# Substitutions at a minibinder's interface with a NifU-family FeS assembly protein

The target was a NifU-family protein of the SUF iron-sulfur cluster assembly system from Spirochaetales. Its binding site comprised an N-terminal loop and helix, together with neighboring helices rich in acidic side chains.

Target sequence: MSDTFENLYEEIIRDHYKNPRYKKPLDNLPYVQNPSCGDKVRVAIIVGADGRITEAAFDGTGCSISMSSADVLAELLQGKTPQEAKAMVELFLAVLRGEKDVAELDTLGDAIAFQGVARLPVRLKCAALSWRAALEQLEKLM

The starting design was a 66-residue minibinder that met this site with its first two strands and a helix.

Starting sequence: DIFYIKGYIKDKNGNEYKFIIEYDRKKKILRITSENASLISKSIVKAAKRLAYRYFGIEFEAKVEN

Predicted starting complex, target first:
């Protein structure tokens, strides 16, 4: 089949979940977890000599929303400075909290696929988990 | 040779508009047609191109039409 599929955003989420590019074992980091679900994630961010992120990666277990969100985040952060990355992470989280318009996700690559999650409180926590873990790592680097 | 993604976009009032993304591998063109093309943002176009590259390894030129 060949030929037709669902909503573009659903396909983006499915692709990041089924074929993640930035998932790898990160045995040296503690997990961040949602207390209300079993999802857990950890994020590693490595900055190179030029001050830009040369590696952003994640591992963990959880629902398709939490895992795909982590892969989208990791993809977005490649090549950014920690300051740019922190601003991007804060914007995404602000959108999910309802503090910014979902249209702001237009600047965050494939994170646009999560605009509908902001209306679903249970899924919102799933989508936010990796971005909160990344914020913790970025604050340590700055 | 031709791959399709079908979906919908909602405006701020909740009205749904269908769209179709047609990927023509021979011409290396992706074409997005929609009942309301003004809702097809640059981010949607970029997402469609990224997805195509992951699937086919090809950079596509995008066209957005009503």
């Amino acid at each position: 089949m060949s030929d037709t599929f669902e909503n573009l955003y659903e396909e983006i989420i499915r692709d990041h979940y089924k074929n993640p590019r930035y998932k790898k074992p990160l045995d040296n980091l503690p997990y961040v977890q949602n207390p209300s679900c079993g999802d857990k994630v950890r994020v590693a961010i490595i900055v190179g000599a030029d001050g830009r992120i040369t590696e952003a990666a994640f591992d963990g277990t959880g629902c398709s929303i939490s895992m795909s969100s982590a892969d989208v985040l990791a993809e977005l952060l490649q090549g950014k400075t920690p300051q740019e990355a922190k601003a991007m992470v804060e914007l995404f989280l602000a959108v999910l909290r309802g503090e910014k318009d979902v249209a702001e996700l237009d600047t965050l690559g494939d994170a646009i696929a999560f605009q509908g999650v902001a209306r679903l409180p249970v899924r919102l926590k799933c989508a936010a988990l990796s971005w909160r873990a990344a914020l913790e790592q970025l604050e340590k680097l700055m | 040779d031709i791959f399709y993604i079908k979906g919908y976009i909602k405006d701020k009032n909740g009205n749904e508009y269908k769209f179709i993304i047609e990927y023509d591998r021979k011409k290396k063109i992706l074409r997005i047609t929609s009942e309301n093309a003004s809702l097809i943002s640059k981010s949607i176009v970029k997402a469609a191109k990224r997805l195509a590259y992951r699937y086919f390894g090809i950079e596509f030129e995008a066209k957005v039409e009503n």

All structures and binding effects reported here were predicted by computation, and none is an experimental finding. Each mutant was built from, and compared with, the best design up to that point, called the incumbent. Substitutions always refer to the binder.

## The first strand and the helix face

The first mutant was F3I+Y8L, in the first strand, where F3 had rested against target F5 and Y8 against target N7. It showed essentially unchanged predicted binding. I3 made no lasting contact, and the new leucine only grazed the target. The binder shifted, losing strand contacts while its A47 and L51 gained packing on target L8 and I12, which may have offset the loss.

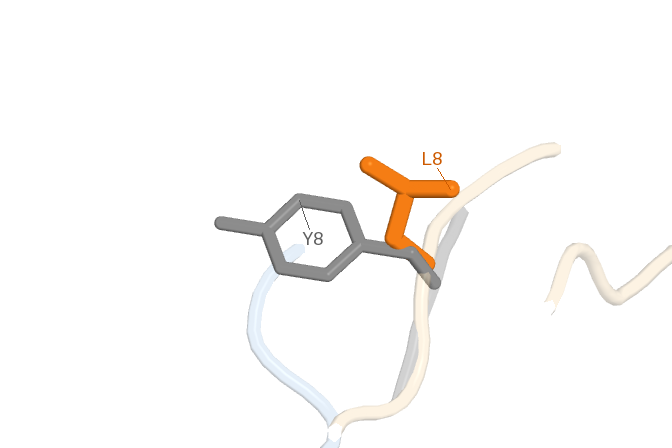
Y8L, with the old binder laid onto the new pose, the old side chain gray and the new one orange; target residues, blue in the other close-ups, were too distant to draw. Each close-up shows one of several predicted models, with close polar atoms joined by dashes; some don't hold up in repeat predictions, and the text doesn't count them.

S41Y+R54N altered a loop serine that had brushed target D106 and a helix arginine that had formed salt bridges with target D15 and E75, close to the like charge of target R21. Introducing the pair gave no appreciable shift in predicted binding. Y41 lay against target A103, D106 and I112, and N54 hydrogen-bonded to target D15. The added aromatic surface apparently brought little net benefit.

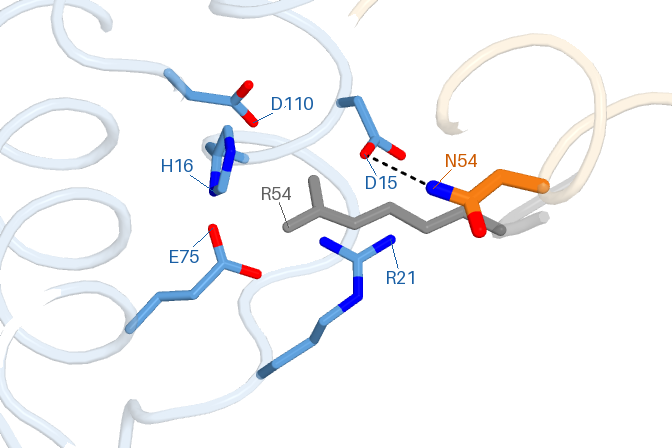
R54N in the double mutant, with target D15, H16, R21, E75 and D110.

R54N alone replaced the same salt-bridging arginine. For this mutant, modelled association was on par with the incumbent. N54 again hydrogen-bonded to target D15, while binder L51 lost contact with that residue. The new bond and relief from repulsion by target R21 may have balanced the lost salt bridges.

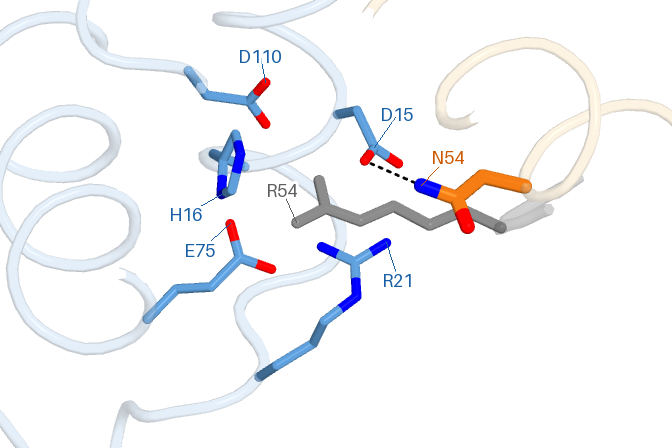
R54N alone, with target D15, H16, R21, E75 and D110.

F3I+L51A changed the phenylalanine beside target F5 and shortened a helix leucine that had packed against target E11 and D15. The predicted verdict was destabilizing for binding. The mutant could not be placed reliably, so its contacts were unknown. Because F3I had been tolerated alongside Y8L, the loss of leucine bulk was the likelier cause, although L51A was not tested alone.

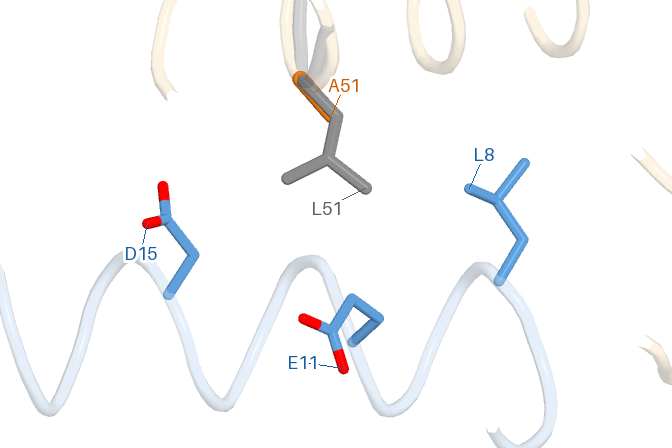
L51A, laid onto the earlier design's pose, with target L8, E11 and D15.

## The start of the helix and surrounding positions

I44Q put an amide in place of a helix isoleucine that had scarcely reached target L8 and Y9. The mutant showed improved predicted binding and became the incumbent. Q44 hydrogen-bonded to target Y9, and the binder moved: I5 met target E11, A48 met target L8, and R50 bonded to the backbone of target G109, while Y4 and F19 lost contacts. A polar partner for the tyrosine plausibly helped seat the helix.

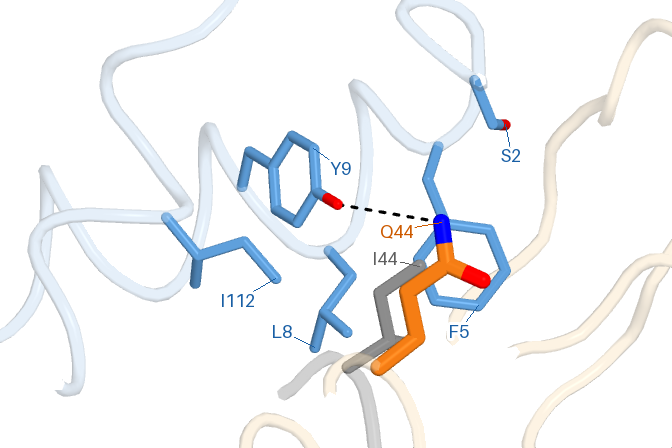
I44Q, with target S2, F5, L8, Y9 and I112.

K10L replaced a first-strand lysine that had made no persistent contact with the target. Introducing it brought a decline in predicted binding. L10 reached target R119 in a shifted pose, but binder A48 left target L8, R50 stopped packing against target D110, and R54 lost a salt bridge to target D71. The new strand contact seemed to come at the expense of the helix.

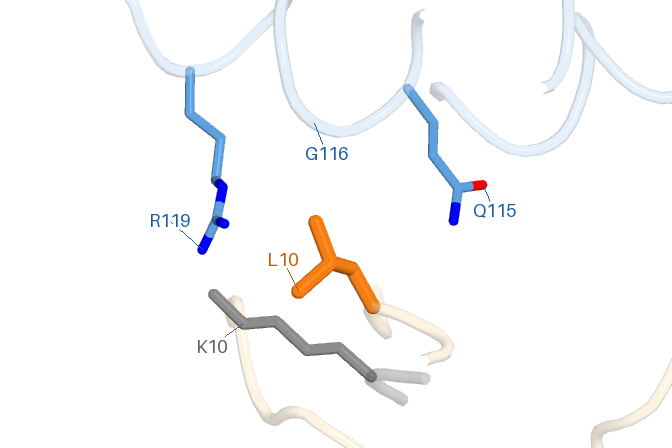
K10L, with the old binder laid onto the new pose, beside target Q115, G116 and R119.

S43H+L51K changed two helix residues: S43 had sat against target D106, and L51 against target E11, I12 and D15. Computed association was strongly disfavored relative to the incumbent, and no dependable pose emerged. Histidine may have crowded a spot suited to serine, or lysine may have replaced leucine's packing poorly despite the nearby acids. The two effects could not be separated.

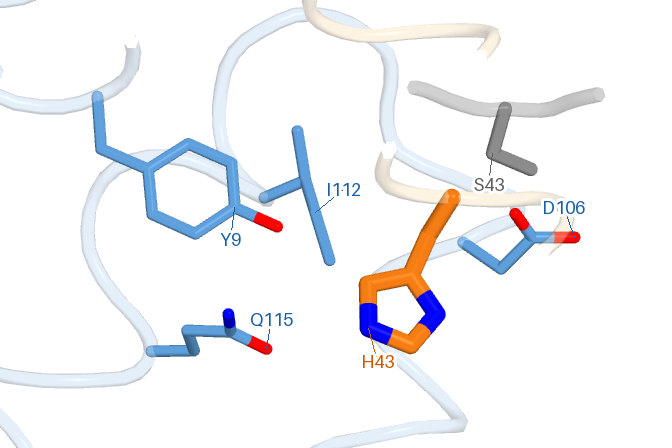
S43H, with target Y9, D106, I112 and Q115.

Q44H exchanged the glutamine that had hydrogen-bonded to target Y9 for histidine. The substitution was predicted to destabilize binding. H44 touched the tyrosine without bonding to it, and binder A48 lost its packing on target L8. In this setting, the rigid ring probably could not aim a nitrogen as well as the flexible amide had.

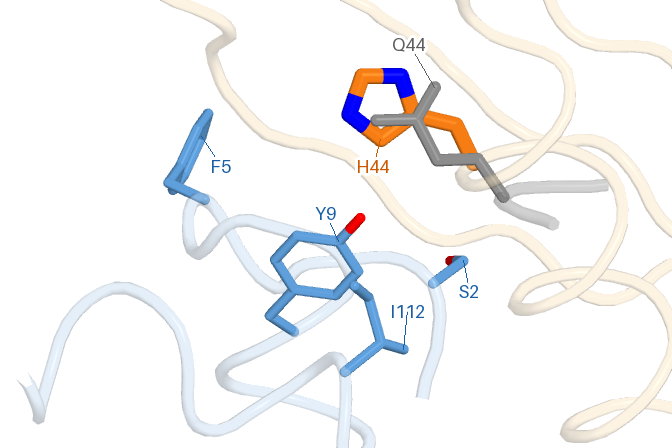
Q44H, with target S2, F5, Y9 and I112.

## The helix against target Y9 and the acidic surface

R50K replaced a helix arginine that had packed against target G109 and D110, bonding to the backbone of the former and forming a salt bridge with the latter. The mutant showed greatly reduced predicted binding. K50 paired with target E75 and D110 but lost the backbone bond. The first strand gained backbone bonds, while binder I5, L51 and R54 lost packing on target E11, I12 and H16, respectively. Positive charge alone appeared insufficient, although the contacts did not fully explain so large a drop.

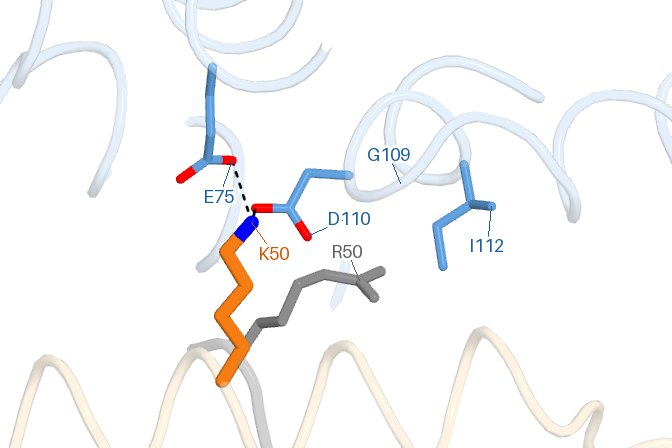
R50K, with target E75, G109, D110 and I112.

Q44L swapped the hydrogen-bonding partner of target Y9 for a nonpolar side chain. Introducing it produced a decline in modelled binding. L44 packed against target L8, which binder A48 no longer touched. Together with the original isoleucine, this suggested that hydrophobic bulk here was a poor substitute for the bond to the tyrosine.

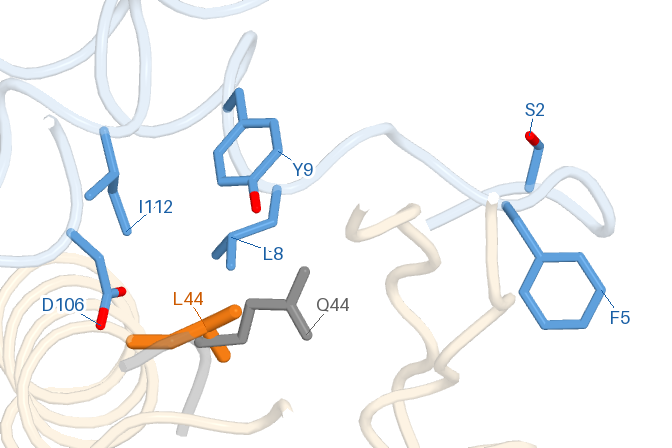
Q44L, with target S2, F5, L8, Y9, D106 and I112.

R50S removed the long arginine side chain that had engaged target G109 and D110. Predicted association was disfavored relative to the incumbent. S50 hydrogen-bonded to target D110, but the salt bridge and backbone bond were gone, as were the contacts of binder Q44 with target Y9 and binder A48 with target L8. The cost therefore seemed to extend along the helix.

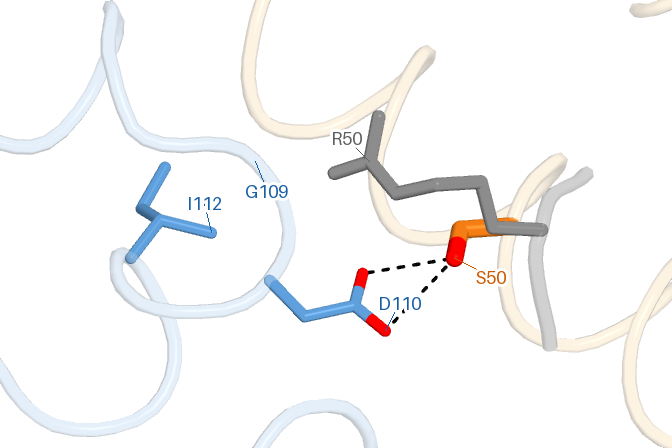
R50S, with target G109, D110 and I112.

Q44H+Y55V altered both the glutamine bonded to target Y9 and a helix tyrosine that had lain against target E11 and D15, hydrogen-bonding to the former. The computed verdict was neutral, and the incumbent stayed. This time H44 did hydrogen-bond to target Y9, while V55 only skimmed target D15. Since Q44H alone had fared worse, Y55V appeared to compensate, perhaps because a smaller side chain let the helix settle.

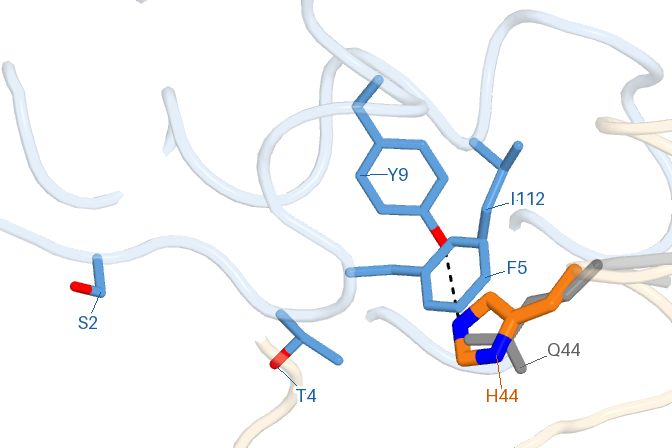
Q44H in the double mutant, with target S2, T4, F5, Y9 and I112.

I5T+R50K changed a first-strand isoleucine that had packed against target L8 and E11, along with the arginine at target G109 and D110. The mutant showed sharply reduced predicted binding, and its placement was too uncertain to assign contacts. R50K alone had already caused a large loss, so any further cost of the smaller, more polar threonine remained unresolved.

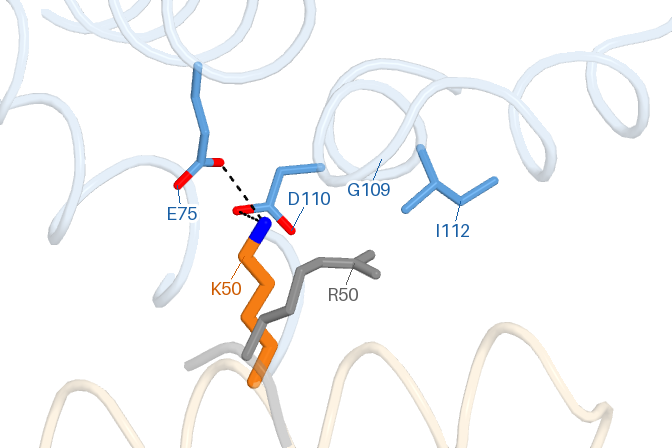
R50K in the double mutant, with target E75, G109, D110 and I112.

Y55K put lysine in place of the tyrosine that had contacted target E11 and D15. Introducing it gave an improvement in predicted binding, and it joined I44Q in the incumbent. K55 made only glancing contact with those acids, while binder I40 gained packing on target F5. Direct contacts explained little, but a flexible positive side chain may have suited the acidic surface better than a bulky ring.

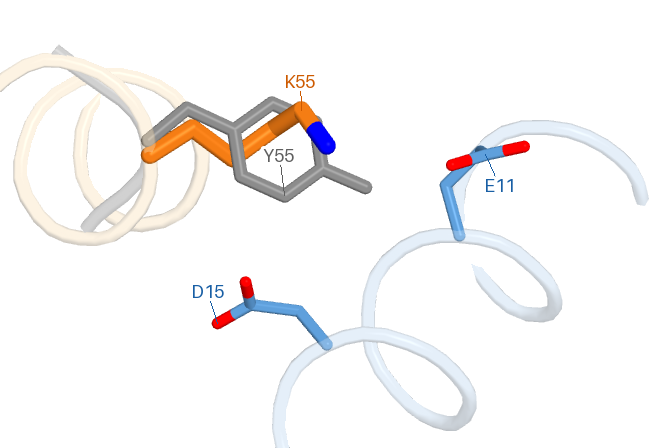
Y55K, with target E11 and D15.

## The strands at the target's N-terminus, and helix position 50

I5E+G7N made the first strand more polar. I5 had packed against target N7, L8 and E11, and G7 had lightly touched target N7. Modelled association was strongly disfavored relative to the incumbent. In a shifted pose, E5 lay against target Y9 and Q115, and the new asparagine bonded to the backbone of target F5, E6 and L8. Binder I9, F19 and I40 all lost their packing on target F5. The added hydrogen bonds probably failed to repay that hydrophobic loss, though neither substitution was isolated.

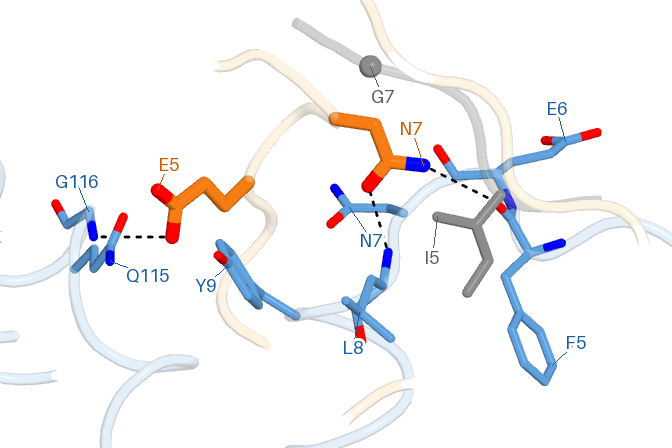
I5E+G7N, with the old binder laid onto the new pose, beside target F5, E6, N7, L8, Y9, Q115 and G116.

F19Y+R50H changed a second-strand phenylalanine that had rested on target F5 and the arginine that had held target G109 and D110. The pair was predicted to stabilize binding and was carried forward. Y19 hydrogen-bonded to the backbone of target L8, H50 packed against and hydrogen-bonded to target E75, and binder R54 gained a bond to the backbone of target N19. The added hydroxyl, the histidine's new partner or both could have accounted for the gain.

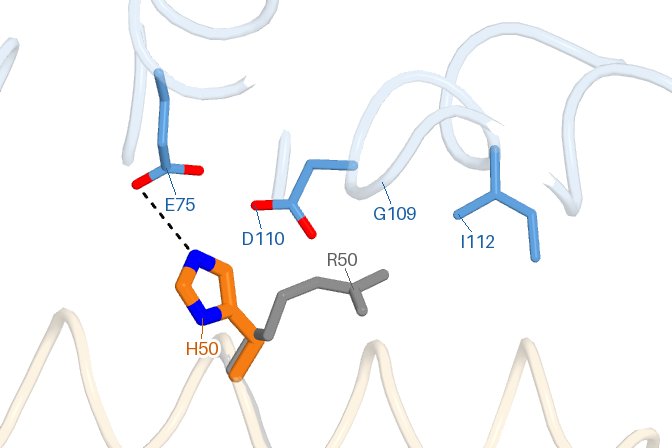
R50H, with target E75, G109, D110 and I112.

## The interface as a whole

The best design carried F19Y+I44Q+R50H+Y55K. Its predicted binding was far better than that of the starting design, and its interface was modelled with confidence.

Final sequence: DIFYIKGYIKDKNGNEYKYIIEYDRKKKILRITSENASLISKSQVKAAKHLAYRKFGIEFEAKVEN

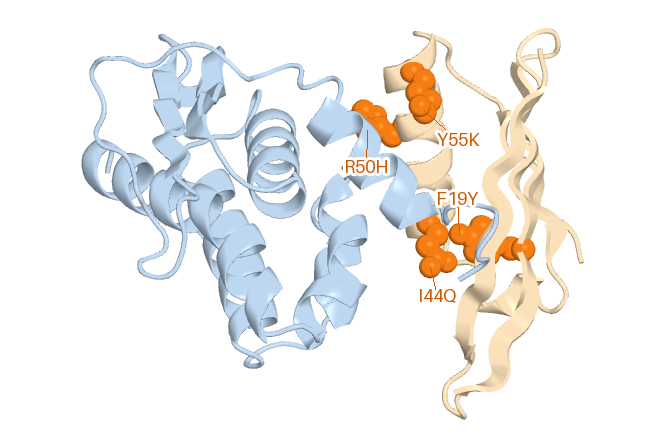
The final complex, with the target pale blue, the binder pale orange and the side chains that differ from the start as orange spheres.

The predictions favored a nonpolar center against the target's N-terminal helix, with binder I5, I21 and A48 around target L8 and binder L51 across target E11, I12 and D15. Around it they favored well-placed hydrogen bonds, most clearly from glutamine at position 44 to target Y9. Tyrosine at 19 and histidine at 50, bonded to the target's L8 backbone and E75, were favored as a pair, and the small S43 was retained beside target D106. Positive charge suited the far end of the helix, where the best design paired K55 with target E11 and R54 with target D15, D71 and E75, although asparagine at 54 had been tolerated in the starting design.

The predictions disfavored aliphatic side chains at binder position 44, lysine or serine at 50, and leucine at 10. They also disfavored every combination that made position 5 polar or took leucine from 51. New contacts, even salt bridges and backbone bonds, were generally not expected to help when they came with a loss of packing on the target's N-terminal loop and helix.